Changes to an antibody Fv modelled against a Chloroflexota ester cyclase

The target is an ester cyclase from Chloroflexota, or possibly one domain of it: MPTDRTESIIHRLFVEAFNQGNLAVVDELLSPDHLAHNALGGAPHGPAGLKWLIAMFRTAFPDLHCTVDDEISVADQFAAHWTMRGTHKGFFMGNAPTGRWVDVQAMIFGRIANGQIVEDWTLIDQIGILQQLGIVPPSRN

The starting Fv, numbered sequentially along each chain, is: VH: EVQLEESGGGLVTPGGSLRLSCAASGYTDDDDTMSWVRQTPEKRLEWVAFILLDGKLTSYPDTVKGRFTISRDDAKNTLYLQMSSLQSEDTAMYYCTRGSFDAPGYWGRGTTLTVSS VL: QAVVTQESALTTSPGETVTLTCRSSTGLNSLFQNLNWVQEKPDHLFTGLIGAKNKRFAGVPVRFSGSLIGGKAALTITGAQTEDEAIYFCALWYGMGWVFGGGTKLTVL

Modelled complex:
């Protein structure tokens, strides 16, 4: 296995922006015309929308940590499976901090052009977050 | 117990600048954000600026982006809205608000801005 | 872009139950999108009434309750009082900021 891999755009996005809070890197990694096809919470398209989403999650979970579990790339397309972890210490969807830990998975599929992400489809286990926080009941049975 | 008092409104000609202030007192466990919201002469409410209490994140609608700047002075517990390149459409009553992401729960009494030739 | 729509006016009587509704063009199915309620009384006195998960803000009378009915947010006043005559706005956090409805003028006669 490679022991010294060049960091991919997706690894840089999760390490530098999500985990470290360097939101300016989003302007480097995303096209100005980026389309977020399932934008969470109604966030606008483009780098500004993603920066806002990251900031919202970091507010709710100040120790937010994302791990890229697996990644594939073919031509100009990529997909990644990643895990989001954190402790609920800030307001999240109108809920006061619960102090509870979350550990949920997410998937992203997207396309790269000119070294930048130009569009993506991202799904995060939102109901899993809310269930782990005790905000909604777990699935029946 | 949360009290907000806006000041600094007035009459400005188009292209002018003005800074609004909001003195804040009191706190709740739910407070982590502040915003400026305006009510137009047509009685519509419009959000114009948002800030997290720690100052690390701000946002603006496209209608004011680049012209308005929200900031906070932690030592004075005061919120500011610096406005430039003012236009007639900016005429409104401006309120500062405090609360969570889910609603602006606490409002001041507002300060009036009139932009007229 | 989200558009939030409310009745322009409603009339009720003291002691009656009245329901105000609020609809978002983006729907209310997203777990990260909440429609909430703000009251404006005369002389520009704004107060928050209902927050996320239909929770009342501190000091709000129990006669005010929020719910979802048929894909719309609803504010119900059970046993309306004359002091409830006001304009009621729904507010939605969408994208990077607040989106407000046009407001409902409630008259209590």

All structures and effects on binding are computed estimates, and none has been measured.

The first trial combines heavy-chain D29S, S100T and F101E with light-chain L31F. Only L31, in CDR-L1, has a steady contact, resting against target M93. The set is predicted to be severely damaging. No reliable pose emerges; a phenylalanine may crowd the leucine's site, but the changes cannot be separated.

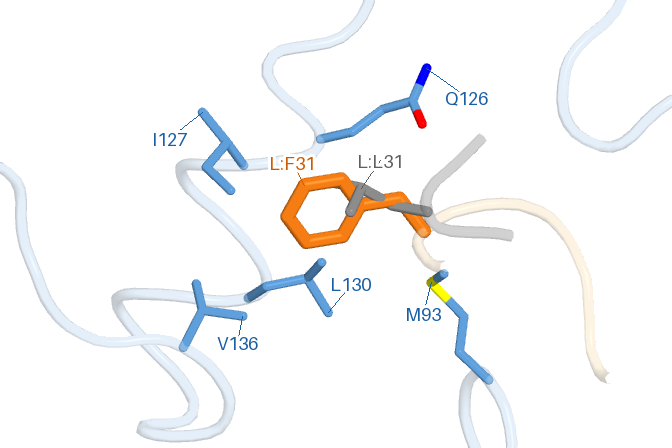
Light-chain L31F on the parent's pose near target M93, Q126 and L130, with the old side chain gray, the new orange and the target blue. Each close-up shows one of several predicted models, with close polar atoms joined by dashes; some don't hold up in repeat predictions, and the text doesn't count them.

The second trial makes light-chain Y94L and G95D in CDR-L3, where Y94 lies against target G42 and G95 forms a backbone hydrogen bond with target G41. The predicted damage is large, and the Fv cannot be placed with confidence. Such close approach of two backbones may leave little room for an aspartate.

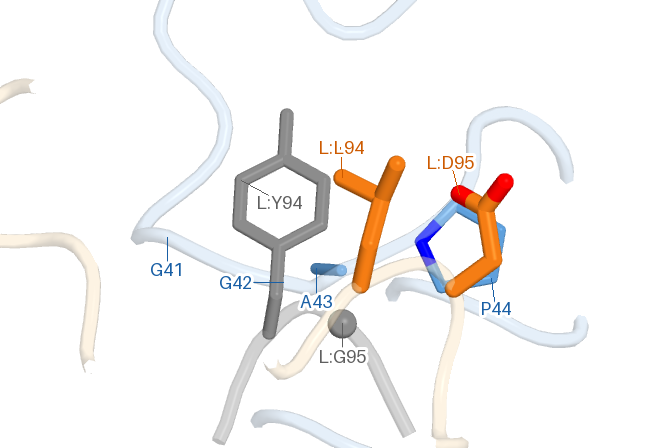
Light-chain G95D and Y94L beside target G41 to P44.

The third trial alters the same residues with light-chain Y94P and G95F, adding light-chain F32H and heavy-chain S59Q. F32 contacts target L40, F92 and M93, and S59 meets target W52. This is also predicted to be highly damaging, with no dependable pose. Proline and phenylalanine could distort CDR-L3, while histidine is a more polar partner for a hydrophobic patch.

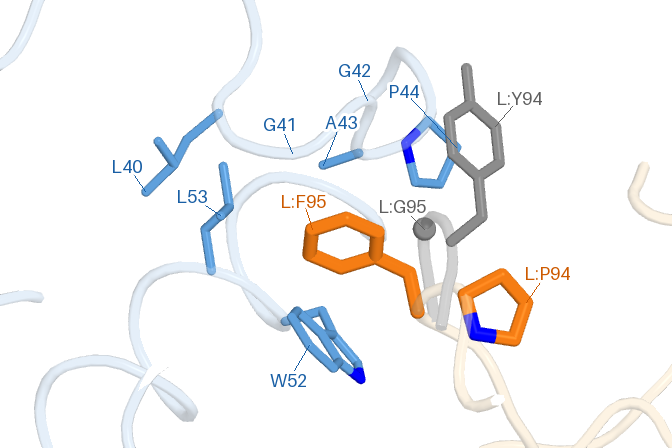
Light-chain G95F and Y94P near target L40 to P44 and W52.

In the fourth trial, heavy-chain D29G, D30L and D102L accompany light-chain M96F. Of the aspartates, only D102 reaches the target, grazing G94, while M96 lies against target P44 and W52. The prediction is one of severe damage. The pose becomes uncertain, perhaps because a rigid ring cannot follow the surface as methionine does.

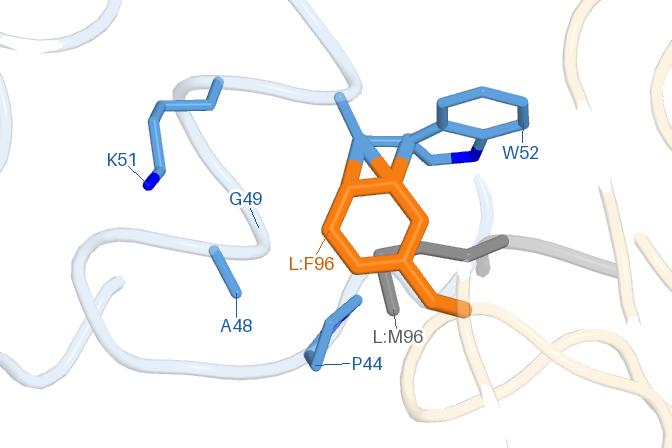
Light-chain M96F near target P44, K51 and W52.

The fifth trial makes light-chain K55N and G97R, at positions without steady target contacts. The pair is predicted to be damaging, and yields no convincing pose. Lost contacts cannot explain this, although replacing a glycine might reshape CDR-L3.

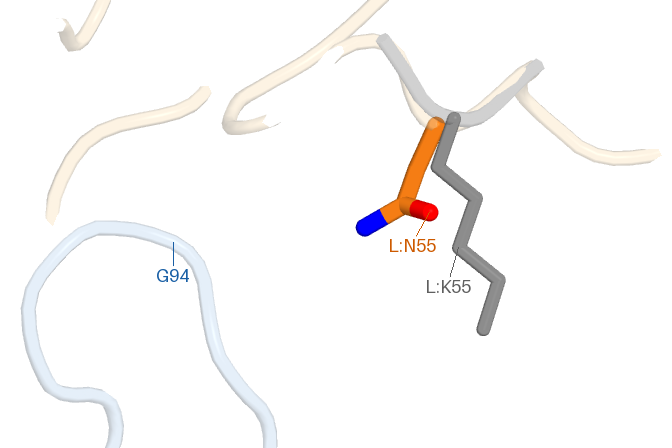
Light-chain K55N on the parent's pose near target G94.

The sixth trial brings together heavy-chain D31K, F101E and A103G and light-chain S30G. None of the old residues holds a steady contact. The combination is predicted to be advantageous and becomes the parent. Heavy-chain K31 now meets target P97 and E101 meets target A96, while light-chain G30 brushes target L130 and F32 gains target I129. Long, charged side chains may suit the exposed edge of this target loop, though no single change can be credited. F101E alone now seems unlikely to explain the first trial.

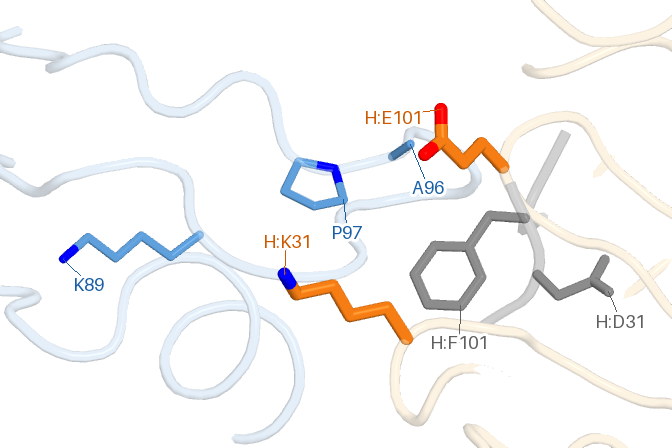
Heavy-chain F101E and D31K near target K89, A96 and P97, with the old binder laid onto the new pose.

The seventh trial pairs heavy-chain T33D with light-chain L28F, K53T and W93L. T33 touches target F91, L28 has no steady partner, K53 lies along target I135, and W93 contacts target W52 and F91. Severe damage is predicted, with no trustworthy pose. Shortening the tryptophan and lysine plausibly removes nonpolar surface that the target rests on.

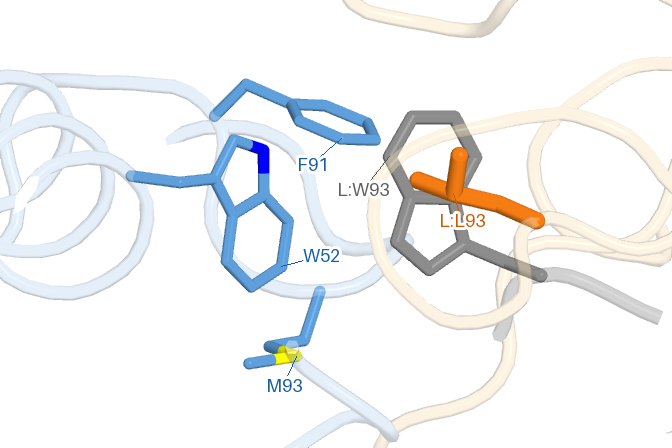
Light-chain W93L near target W52, F91 and M93.

The eighth trial makes light-chain N34T and K55N. N34 sits against target G94 and hydrogen bonds to its backbone, whereas K55 has no steady contact. The pair is predicted to be advantageous and is carried forward. Neither new residue engages the target steadily, and light-chain L31 loses a contact with target L130, so the contacts do not explain the gain. With K55N acceptable here, G97R becomes the likelier cause of the fifth outcome.

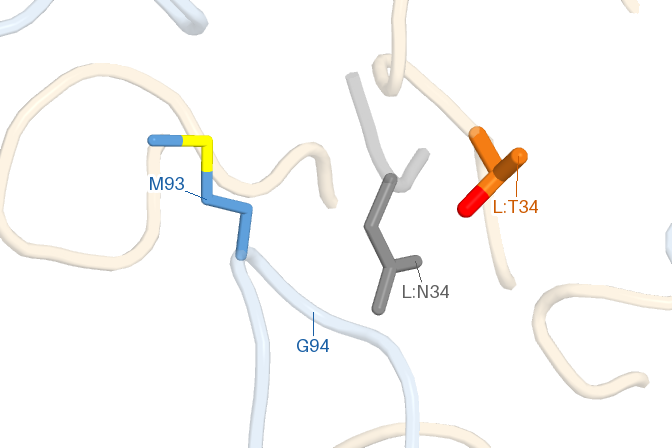
Light-chain N34T beside target M93 and G94.

The ninth trial combines heavy-chain L57D with light-chain L28Q, L31F and M96L. L57, in CDR-H2, covers target W52, A55 and M56; L28 has no steady partner, L31 touches target Q126, and M96 meets target P44 and W52. These changes are predicted to be very damaging. No pose is well supported, and the cost of burying a carboxylate against a nonpolar helix face is one likely reason.

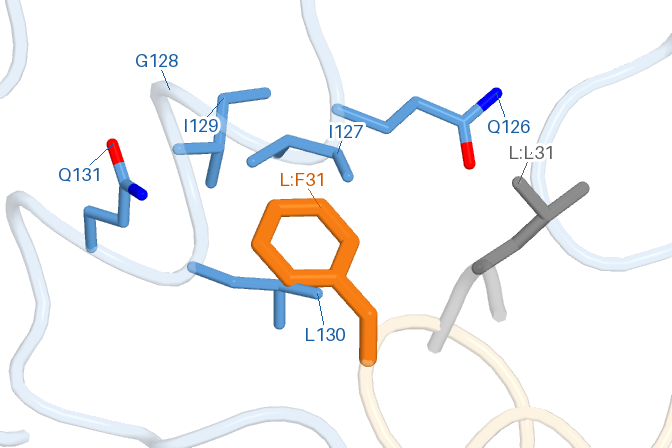
Light-chain L31F on the parent's pose near target Q126 to Q131.

The tenth trial makes heavy-chain D30S, T33D and G55I with light-chain L28F. Only T33 has a steady contact, with target F91. The set is predicted to be advantageous and supplies the new parent. Heavy-chain D33 keeps F91, I55 reaches target A55, and L52 gains target M56 and F91; S30 and light-chain F28 make no steady contact. Light-chain M96 gains target A43, although F32 loses target L40 and L130, and W93 loses target W52. Fuller hydrophobic coverage of the helix by CDR-H2 may outweigh these losses. The acceptance of T33D and L28F also points to K53T or W93L in the seventh trial.

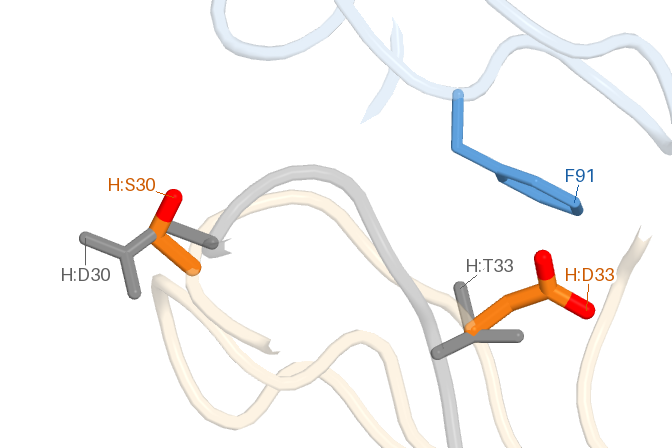
Heavy-chain T33D and D30S near target F91.

The eleventh trial introduces heavy-chain D33L and L52E and light-chain F28V and L31E. D33 touches target F91, L52 contacts target M56, T59 and F91, and F28 has no steady partner. L31 rests on target L40 and Q126, with a backbone hydrogen bond to the latter. The result is predicted to be strongly damaging. The pose is unresolved, probably because charges replace two leucines at largely nonpolar sites.

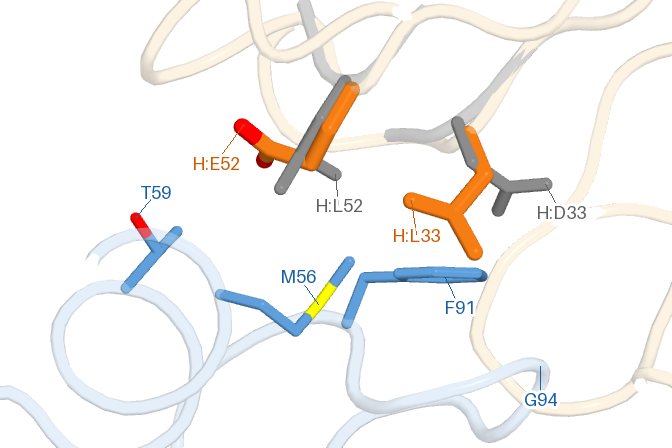
Heavy-chain L52E and D33L on the parent's pose near target M56, T59 and F91.

The twelfth trial makes heavy-chain L52W and D54Q and light-chain F28P and G30T. L52 again starts against target M56, T59 and F91, G30 grazes target Q126, and the others lack steady contacts. The predicted effect is severely damaging, without a credible pose. Tryptophan may be too large for the leucine's site, or proline may disturb CDR-L1.

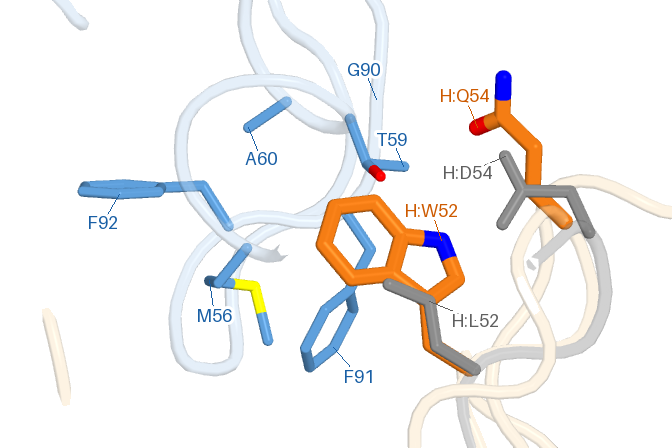
Heavy-chain L52W and D54Q on the parent's pose near target M56, T59 and F91.

In the thirteenth trial, heavy-chain L57P and D102V join light-chain Y94L and G95V. L57 covers target W52, A55 and M56, and D102 hydrogen bonds to the backbone of target A96. Y94 meets target G41, while G95 skims target L40, G41, W52 and M93. Extensive damage is predicted, and no firm pose is found. Valine cannot make the aspartate's side-chain hydrogen bonds, and position 95 may again lack room for a side chain.

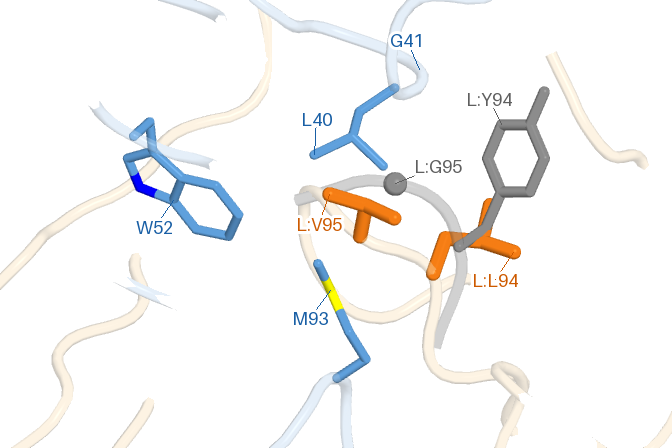
Light-chain G95V and Y94L on the parent's pose near target L40, G41, W52 and M93.

The fourteenth trial combines heavy-chain G99H with light-chain T34I, K53T and W93L. G99 has no steady contact, but T34 now touches target N95, K53 meets target G134 and I135, and W93 spans target F91, M93 and G94. The set is predicted to be highly damaging. The Fv adopts a different pose in which none of the new residues holds the target, suggesting that the old light-chain residues help set its orientation.

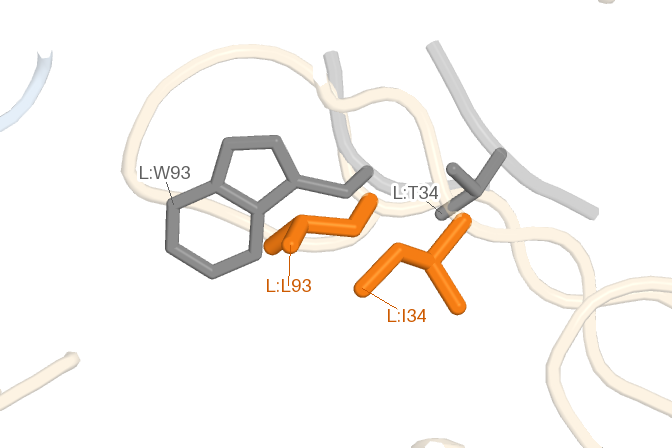
Light-chain W93L and T34I, with the old binder laid onto the new pose and no target residue close enough to draw.

The sixteenth trial's numbering aside, the fifteenth makes heavy-chain F50M, D54M, I55V and T58I. F50 contacts target F91, D54 has no steady partner, I55 touches target A55, and the T58 backbone hydrogen bonds to target W52. This too is predicted to be severely damaging. No pose is reliable, possibly because an aromatic contact is lost and the reach toward the helix shortens.

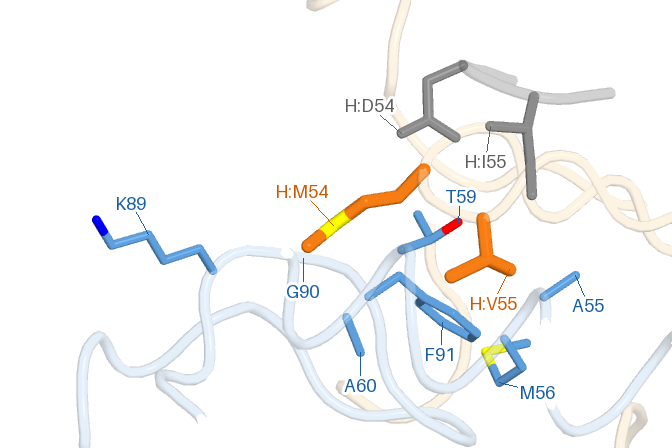
Heavy-chain I55V and D54M on the parent's pose near target A55, M56, T59 and F91.

The sixteenth trial repeats light-chain T34I, K53T and W93L, now with heavy-chain D54S. D54 has no steady contact, and the light-chain residues respectively meet target N95, G134 and I135, and F91, M93 and G94. The prediction is damaging, though less so than with G99H. Again the pose shifts and the new residues make no steady contacts, which implicates the shared light-chain changes without distinguishing among them.

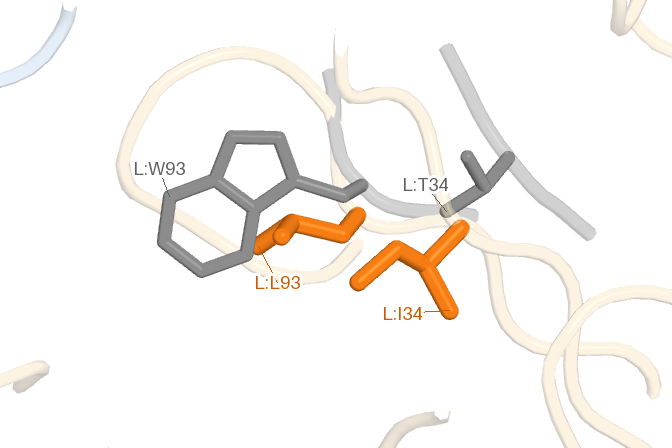
Light-chain T34I and W93L, with the old binder laid onto the new pose and no target residue within drawing range.

The best design comes from the tenth trial. It carries heavy-chain D30S, D31K, T33D, G55I, F101E and A103G, and light-chain L28F, S30G, N34T and K55N. It is predicted to be far better than the start, although its interface is modelled with only moderate confidence.

Its sequence is: VH: EVQLEESGGGLVTPGGSLRLSCAASGYTDSKDDMSWVRQTPEKRLEWVAFILLDIKLTSYPDTVKGRFTISRDDAKNTLYLQMSSLQSEDTAMYYCTRGSEDGPGYWGRGTTLTVSS VL: QAVVTQESALTTSPGETVTLTCRSSTGFNGLFQTLNWVQEKPDHLFTGLIGAKNNRFAGVPVRFSGSLIGGKAALTITGAQTEDEAIYFCALWYGMGWVFGGGTKLTVL

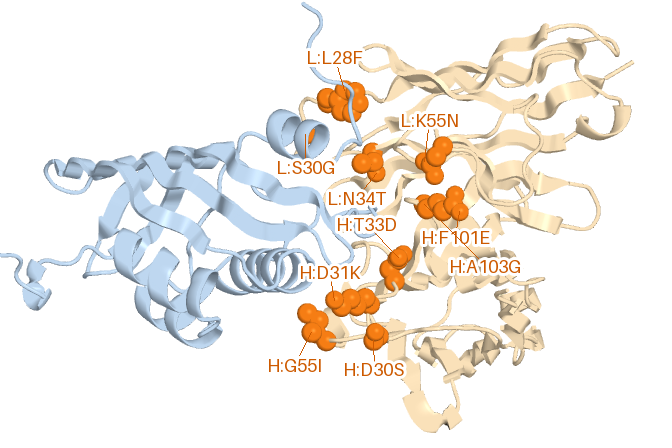
The final complex, with the target pale blue, the binder pale orange and side chains that differ from the start as orange spheres.

The predictions favor a largely hydrophobic binding surface. Aliphatic heavy-chain L52, I55 and L57 cover the target helix from W52 to T59, while aromatic heavy-chain F50 and light-chain W93 meet target F91. Light-chain F32 contacts target F57, F92, M93, Q126 and I129, with a leucine beside it at 31. Flexible light-chain M96 fits against target L40, A43, P44 and W52, and long light-chain K53 reaches target I135. Polar support comes from heavy-chain K65 and D102, which hydrogen bond to the backbones of target G42 and A96, and from the backbones of heavy-chain T58 and light-chain L31 and F32.

The same predictions argue against charge or great bulk at heavy-chain 52 and light-chain 31, charge or proline at heavy-chain 57, replacing light-chain Y94 and G95, and shortening light-chain K53 and W93. Since every trial combines changes, these preferences remain inferences. The predicted gains come from sets that mostly alter residues at the margins and leave this hydrophobic core in place.